Minibinder design against a DUF4065 domain-containing protein

Target sequence: MTKVEELGGLLKRIGIFNPELFESSFDDRLIFQKTVYLLQAFGLYLGYYFSWYIHGPYSTQLTRDGFALIDKYQEVPPVRFIEDEDEVLFREFHFFLGTRKNDADWLEILASLHFLKKLYPTEEKERIINKVMDKDPHFSRGICEEAWEYLKKFGLCNKK

Starting binder sequence: MTEEERNELVTEAVKLIKEKGASFNEIPALLKEMGYSKEEIREVMIYVTIVLFLGIDDPSLVQ

Computed backbone of the complex, before any changes:
């Protein structure tokens, strides 16, 4: 099973990838990027490298793999992790995404806050939120604070 | 399709999206009418996606 097929199998379990929309929907591509970023933030590493850009953490290789997945996705079976500990983390990750797994802005805020806290581990919450709002002024402080508390609830702002 | 031709298409597609308000689904349709293959269109759309997320104007800067 290829890396792209393994990615597809995990996405089948998450339920956010829409191959018929991926090429035409910027939000679908953004949701895809942030979902995989957050999966790796939970400790489920797939080998994607993310850098900071105008929409927060982004991986060009992940975009290439997402497009490669379009024609294969329907036939790819769901994939489970070999280790029980990783399966526990994955189920917790799925619960973390919750009902907002298709909310592009929410996921961008979560991923951006996590990335910046990891980059600036000694910065206070207020400073990290200011950086996210400076990047994208349409994100309100209220929603960013909600997202920060959500990350804390799941241990992402307090762990390496 | 050459890298130069792809980059020209990507540049024009990004201009249509940013400056003329074209939707993302209009770009593949236009490329299909121009005679490009499904594989060529996908290559263009990969690069369009990347340059928009990177916030750059020049597709030759994509690694």
């Amino acid at each position: 099973m290829t890396k792209v097929e393994e990615l597809g199998g995990l996405l089948k379990r998450i339920g956010i990838f829409n191959p018929e929309l991926f090429e035409s929907s910027f939000d679908d591509r953004l949701i895809f990027q942030k979902t995989v970023y957050l999966l790796q933030a939970f400790g489920l590493y797939l080998g994607y490298y993310f850098s900071w850009y105008i929409h927060g953490p982004y991986s060009t290789q992940l975009t290439r793999d997402g497009f490669a997945l379009i024609d294969k996705y329907q036939e790819v079976p769901p994939v489970r992790f070999i280790e029980d500990e990783d399966e526990v983390l994955f189920r917790e990750f799925h619960f973390f995404l919750g009902t907002r797994k298709n909310d592009a802005d929410w996921l961008e805020i979560l991923a951006s806050l996590h990335f910046l806290k990891k980059l600036y581990p000694t910065e206070e919450k207020e400073r990290i939120i200011n950086k996210v709002m400076d990047k994208d002024p349409h994100f309100s402080r209220g929603i960013c604070e909600e997202a920060w508390e959500y990350l804390k609830k799941f241990g992402l702002c307090n762990k390496k | 399709m050459t890298e130069e031709e792809r980059n020209e298409l990507v540049t024009e597609a990004v201009k249509l999206i940013k400056e003329k308000g074209a939707s993302f689904n209009e770009i593949p349709a236009l490329l299909k009418e121009m005679g490009y293959s499904k594989e060529e269109i996908r290559e263009v759309m990969i690069y369009v996606t990347i340059v928009l997320f990177l916030g750059i104007d020049d597709p030759s800067l994509v690694q």

All structures and changes in binding described here were computed, and none was measured.

The first candidate carried L52I, in the binder's third helix, where Leu52 only grazed the target's Phe26, Ile54 and His55. The edit was predicted to boost binding, and this design became the reference. Ile52 rested firmly against target Phe26. Isoleucine branches closer to the backbone than leucine, which may have put its hydrophobic bulk in a better place to meet the ring.

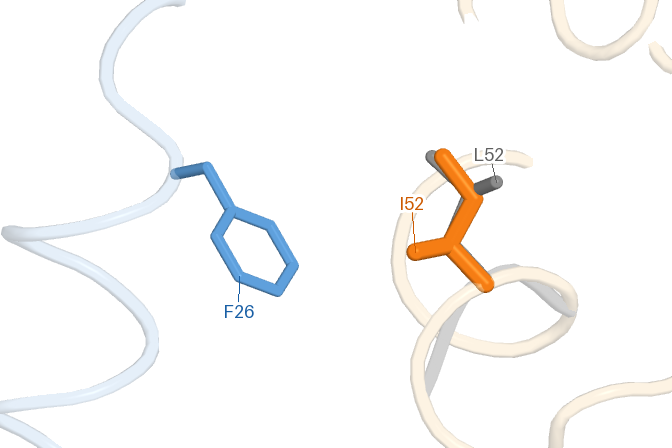
L52I beside target Phe26, with the old side chain in gray, the new one in orange and the target in blue. Only one of the repeated predictions is pictured each time, with dashes for its possible hydrogen bonds; the discussion ignores those that don't recur across predictions.

F53L and Q63N were tried together. Phe53, in the third helix, nestled among the target's Phe26, Arg29, Leu30, His55 and Tyr58, while Gln63, at the binder's tail end, brushed target Arg64. The pair was expected to reduce affinity greatly. The complex could not be modelled reliably, so there were no new contacts to inspect. Losing the well-surrounded aromatic ring seemed the likelier cause, though the edits were not separated.

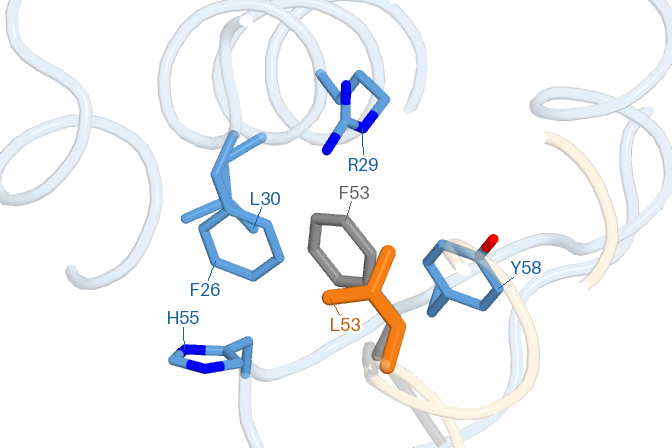
F53L among target Phe26, Arg29, Leu30, His55 and Tyr58.

The next candidate combined M45R with Q63W. Met45 lay against the target's Glu23 and Phe67 from the third helix, and Gln63 had only its marginal contact with target Arg64. This was a far poorer predicted binder, with no dependable placement on the target. Arginine might have paired with Glu23, but it also brought a charge next to hydrophobic Phe67. Either that or the bulky tryptophan could have been responsible.

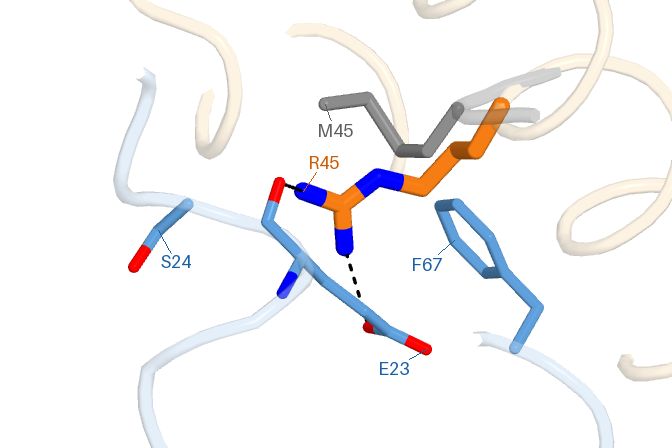
M45R near target Glu23, Ser24 and Phe67.

R42M and I52T both altered the third helix. Arg42 formed salt bridges with the target's Glu23 and Asp71 and leaned against its Phe67 and Ile70, while Ile52 met target Phe26. Together the edits were predicted to diminish binding sharply. Met42 kept only the Phe67 contact, and Thr52 still reached Phe26. Elsewhere, binder Tyr47 gained a hydrogen bond to target Arg64 and binder Thr49 touched Phe67, but binder Asn25 lost its hydrogen bond to target Ser24. The missing salt bridges were a plausible cause, although the more polar threonine may have contributed.

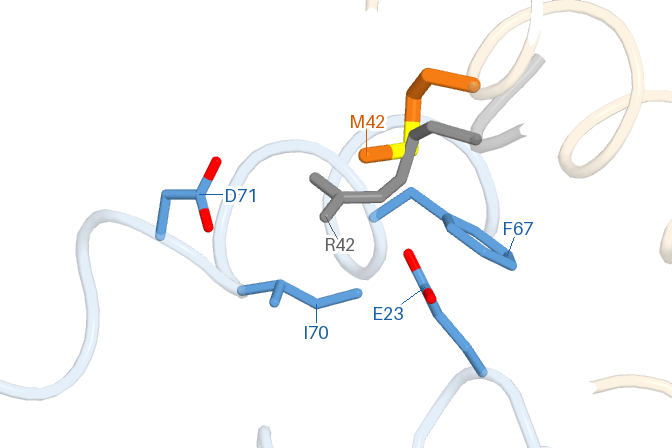
R42M with target Glu23, Phe67, Ile70 and Asp71.

R42G, made alone, removed the side chain that linked the binder to those same acidic and hydrophobic target residues. A large reduction in affinity was expected, and no trustworthy bound structure emerged. Glycine offers neither charge nor a surface for packing, and it tends to loosen helices, so both the interface and the binder's own structure may have suffered.

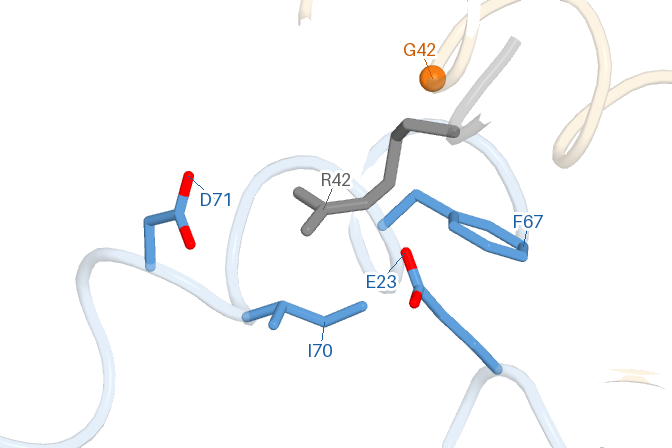
R42G with target Glu23, Phe67, Ile70 and Asp71.

L54F placed an aromatic ring in the third helix, where Leu54 sat against the target's loop residues Tyr53 and Tyr58. The candidate was a much poorer predicted binder than the reference. Its position on the target was uncertain. Aromatic neighbours can favor another ring, but a broad, rigid phenylalanine perhaps could not fit the space that leucine occupied.

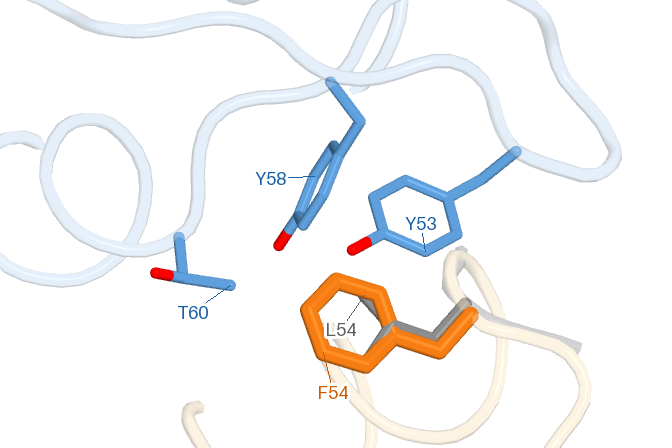
L54F near target Tyr53, Tyr58 and Thr60.

F53M put a flexible hydrophobic chain in place of the binder ring held by target Phe26, Arg29, Leu30, His55 and Tyr58. It was predicted to diminish binding severely. Met53 still touched Phe26, His55 and Tyr58 but no longer reached Arg29 or Leu30, and neighbouring binder Ile52 came away from Phe26. Hydrophobicity alone appeared insufficient here, suggesting that the pocket was sensitive to shape.

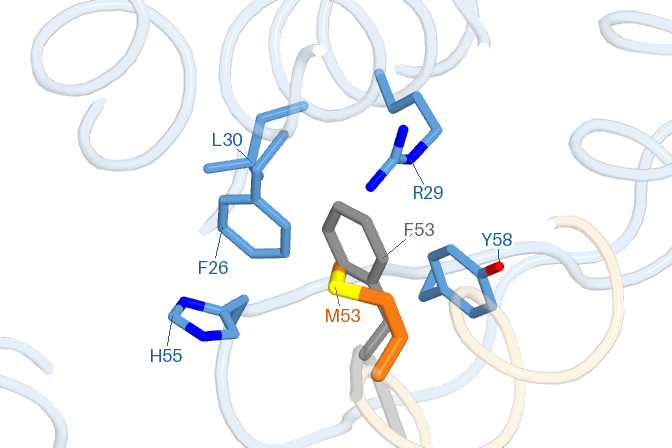
F53M among target Phe26, Arg29, Leu30, His55 and Tyr58.

F53Y added a hydroxyl to the tip of binder Phe53, in that same target pocket. This edit was expected to reduce affinity substantially. Tyr53 kept all of the phenylalanine's contacts and added hydrogen bonds to the backbone of target Phe26 and Leu30, so the contacts did not explain the result. One possibility was that stripping water from the hydroxyl and fitting it into a tight space cost more than those bonds returned.

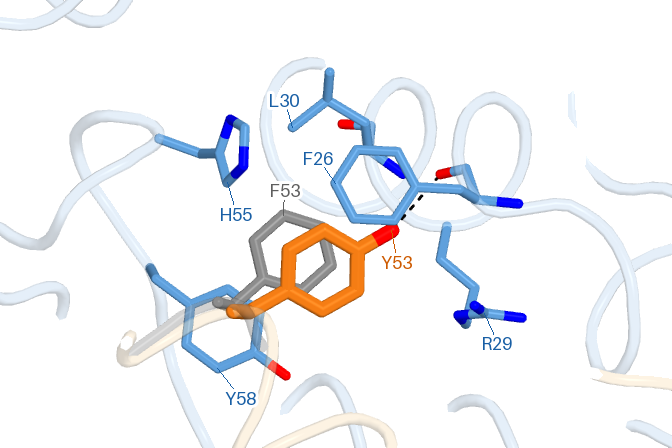
F53Y among target Phe26, Arg29, Leu30, His55 and Tyr58.

I50V and V62L came as a pair. Ile50, in the third helix, covered the target's Thr60 and Thr63, and Val62, in the tail, skimmed target Arg64. The result was a far poorer predicted binder, whose docking was too uncertain to interpret. Shortening Ile50 may have left a gap over the threonines, but an effect of the larger tail residue could not be excluded.

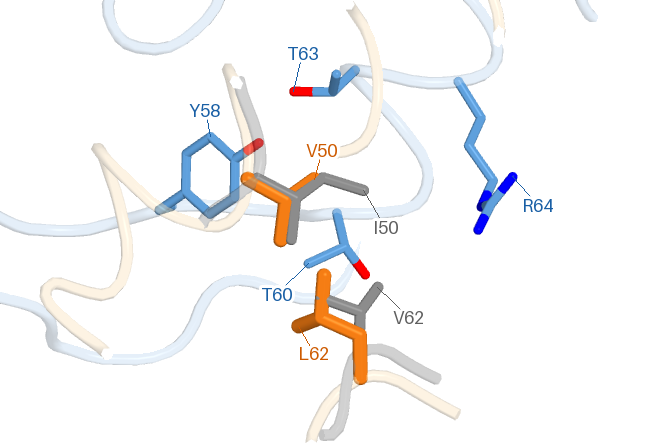
I50V and V62L near target Tyr58, Thr60, Thr63 and Arg64.

V62Y put a large aromatic residue in the binder's tail, where valine made little contact with target Arg64. Binding was predicted to diminish. Tyr62 lay against target Thr60 and hydrogen-bonded to Arg64, as did binder Tyr47. However, binder Ile50 lost touch with target Thr63, and the bond from binder Asn25 to target Ser24 disappeared. The tail's new contacts may have come at the expense of the fit elsewhere.

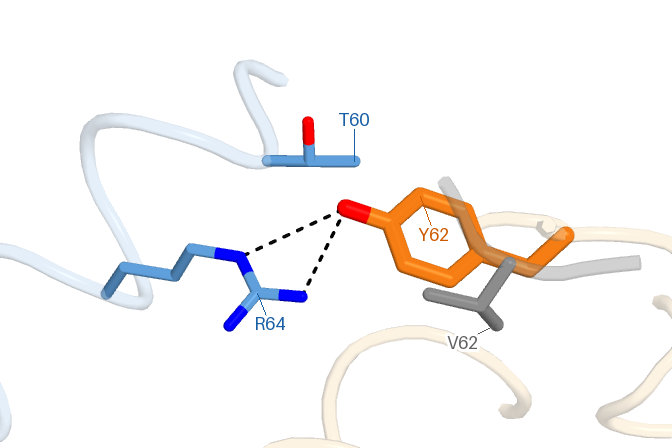
V62Y beside target Thr60 and Arg64.

K38F replaced a lysine near the start of the binder's third helix that formed a salt bridge with target Asp71. The edit was expected to reduce affinity. Phe38 hardly reached Asp71, binder Arg42 slipped off target Ile70, and the Asn25 hydrogen bond to target Ser24 was lost, although binder Thr49 picked up target Phe67. An uncharged ring was probably a poor substitute for lysine opposite a carboxylate.

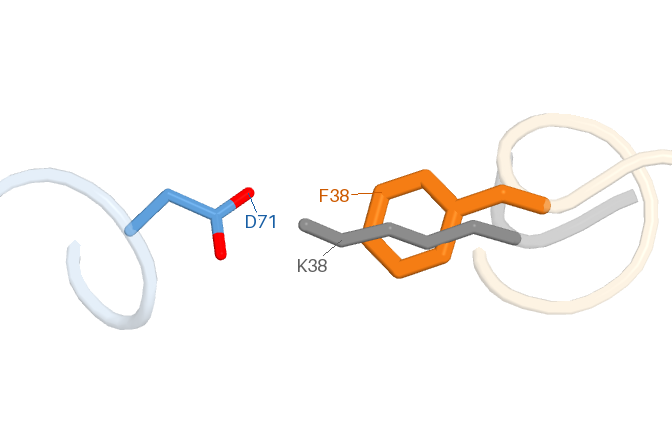
K38F opposite target Asp71.

Another candidate joined F24L to M45F. Phe24, in the binder's second helix, contacted the target's Ser24, Phe26 and Arg29, while Met45 contacted its Glu23 and Phe67. Predicted binding was greatly diminished. Leu24 made only glancing contact with Glu23 and Arg29, whereas Phe45 kept the methionine's partners. Binder Tyr47 and Thr49 gained target Arg64 and Phe67, respectively, but binder Asn25, Lys38 and Arg42 lost their links to Ser24, Asp71 and Phe67. The smaller residue at 24, the stiffer one at 45, or both may have unsettled the interface.

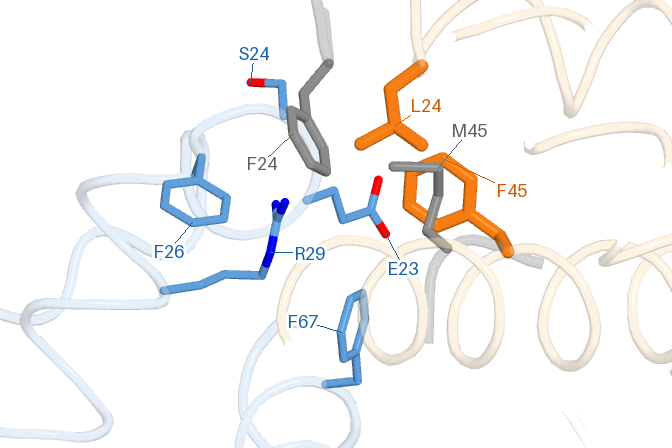
F24L and M45F with target Glu23, Ser24, Phe26, Arg29 and Phe67.

L54M was paired with L61K. Binder Leu54 sat against target Tyr53 and Tyr58, and Leu61, in the tail, had no consistent contact with the target. This candidate was a better predicted binder and became the reference, keeping both edits along with L52I. Met54 met the same tyrosines, Lys61 stayed clear of the target, and binder Asn25 lost its bond to target Ser24, so the contacts gave no clear explanation. Flexible methionine may have settled more easily against the rings, or lysine may have suited the tail better; neither was tested alone.

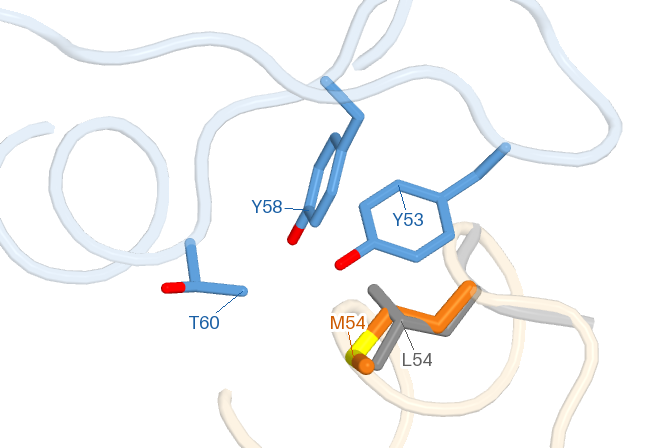
L54M near target Tyr53, Tyr58 and Thr60.

P28M changed a proline in the binder's second helix that scarcely reached target Glu23. The edit was expected to enhance affinity and was carried forward in the new reference. Met28 lay across target Glu23 and Ser24. Binder Phe24 also made contact with Ser24 and binder Tyr47 hydrogen-bonded to target Arg64, while binder Met45 gave up Glu23. The longer side chain probably covered surface that proline could not reach, and removing proline may also have steadied the helix.

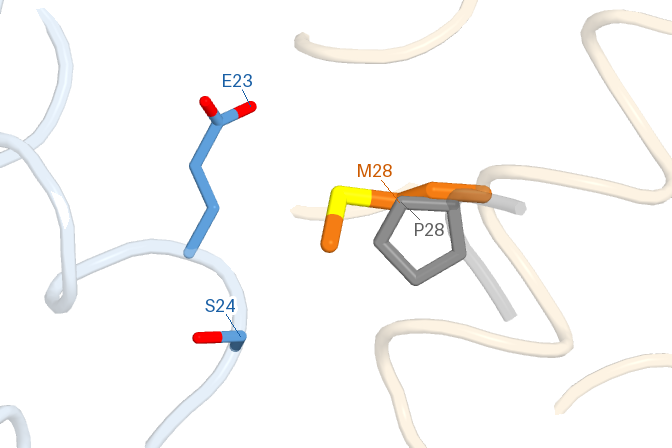
P28M beside target Glu23 and Ser24.

M54P introduced proline into the third helix, where binder Met54 contacted target Tyr53 and Tyr58. It was predicted to diminish binding drastically, and the complex had no reliable arrangement. Proline lacks both the reach of methionine and the backbone hydrogen used in helical bonding. It may therefore have abandoned the tyrosines and distorted the helix right beside binder Phe53.

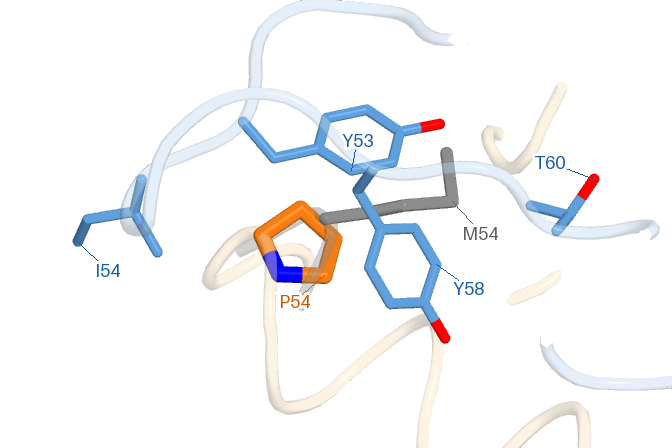
M54P near target Tyr53, Ile54, Tyr58 and Thr60.

F53A cut back to a methyl group the binder side chain surrounded by target Phe26, Arg29, Leu30, His55 and Tyr58. The candidate was a poorer predicted binder. Ala53 touched only Tyr58. Binder Phe24 lost target Phe26, binder Met45 lost target Phe67, and binder Thr49 traded its hydrogen bond to Arg29 for contact with Phe67. An emptied pocket probably accounted for the decline. The penalty was milder than for methionine or tyrosine, albeit against a different reference, so a vacancy may have been easier to tolerate than an ill-fitting occupant.

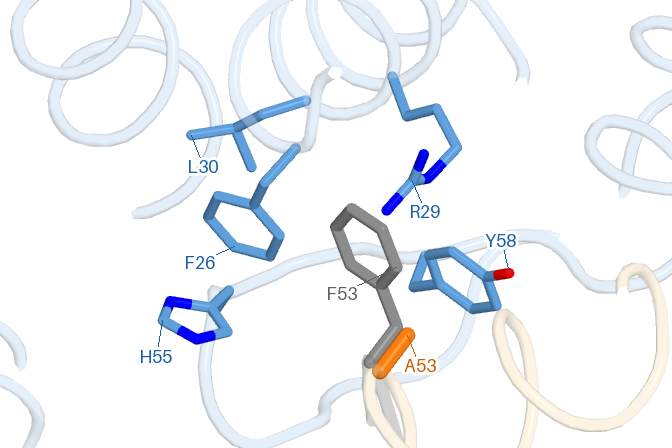
F53A among target Phe26, Arg29, Leu30, His55 and Tyr58.

R42E and I46M were made together in the third helix. Arg42 bridged to target Glu23 and Asp71 while touching Phe67 and Ile70, and Ile46 also touched Phe67. The combination was expected to reduce affinity steeply. Glu42 put a negative charge close to both acidic residues. Met46 kept Phe67 and reached target Arg64, while binder Thr49 and Met54 gained target Phe67 and Thr60, respectively. Charge repulsion was the likely cause, consistent with the other replacements of Arg42, though I46M was not tested separately.

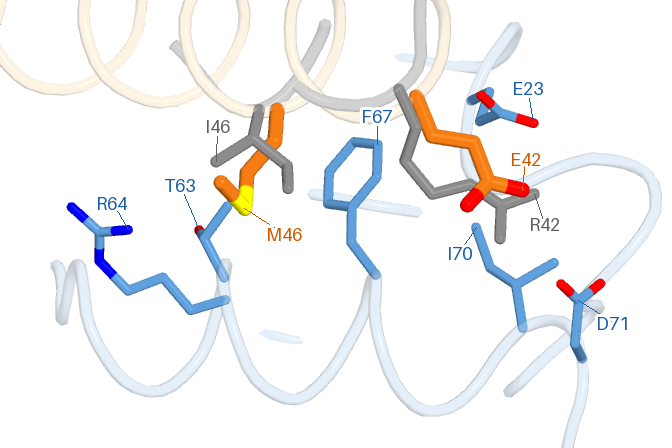
R42E and I46M with target Glu23, Thr63, Arg64, Phe67, Ile70 and Asp71.

F53Q substituted a polar amide for the binder ring lodged among target Phe26, Arg29, Leu30, His55 and Tyr58. It gave a much poorer predicted binder. Gln53 retained only Phe26 and Tyr58. Binder Arg42 and Met45 lost target Ile70 and Phe67, respectively, and binder Thr49 again touched Phe67 while losing its bond to Arg29. Glutamine presumably matched neither the shape nor the largely nonpolar character of the pocket.

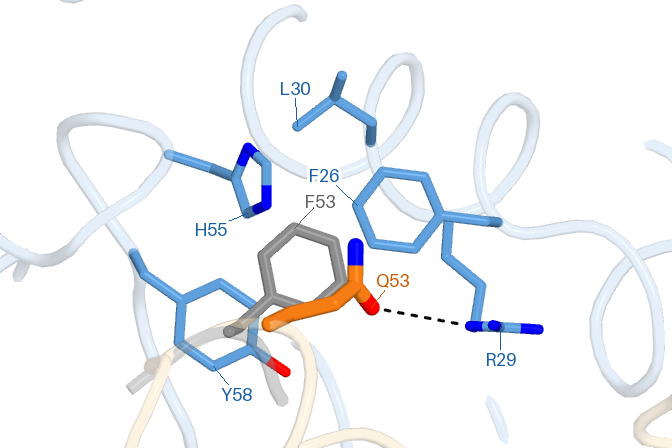
F53Q among target Phe26, Arg29, Leu30, His55 and Tyr58.

The best design overall carried P28M, L52I, L54M and L61K. It was a far better predicted binder than the starting design, and its interface was modelled with confidence.

Final binder sequence: MTEEERNELVTEAVKLIKEKGASFNEIMALLKEMGYSKEEIREVMIYVTIVIFMGIDDPSKVQ

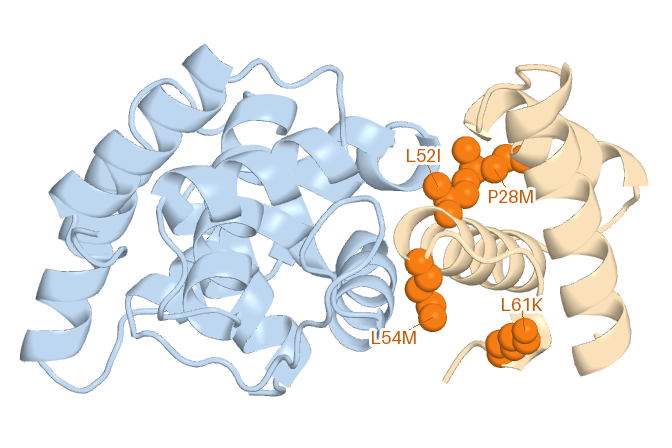
The final complex, with the target in pale blue, the binder in pale orange and side chains that differ from the start as orange spheres.

The predictions favored a binder whose third helix supplied both closely fitted hydrophobic residues and positive charge. Position 53 called for phenylalanine in the pocket formed by target Phe26, Arg29, Leu30, His55 and Tyr58. Beside it, isoleucine was favored at 52 against Phe26, and leucine or methionine suited 54 against target Tyr53 and Tyr58. Arg42 and Lys38 supplied the charge for the target's acidic patch, with both reaching Asp71 and Arg42 also reaching Glu23. In the second helix, methionine was preferred to proline at 28, over target Glu23 and Ser24.

Binder Phe24, Met45, Ile46 and Ile50 added nonpolar contacts and appeared worth keeping, although they were changed only in paired edits. Binder Tyr47 and Thr49, never edited, hydrogen-bonded to target Arg64 and Arg29. The predictions argued against smaller or more polar residues at 53, loss of positive charge at 38 or 42, phenylalanine or proline at 54, and tyrosine at 62. They favored preserving fit and charge pairing over simply adding contacts.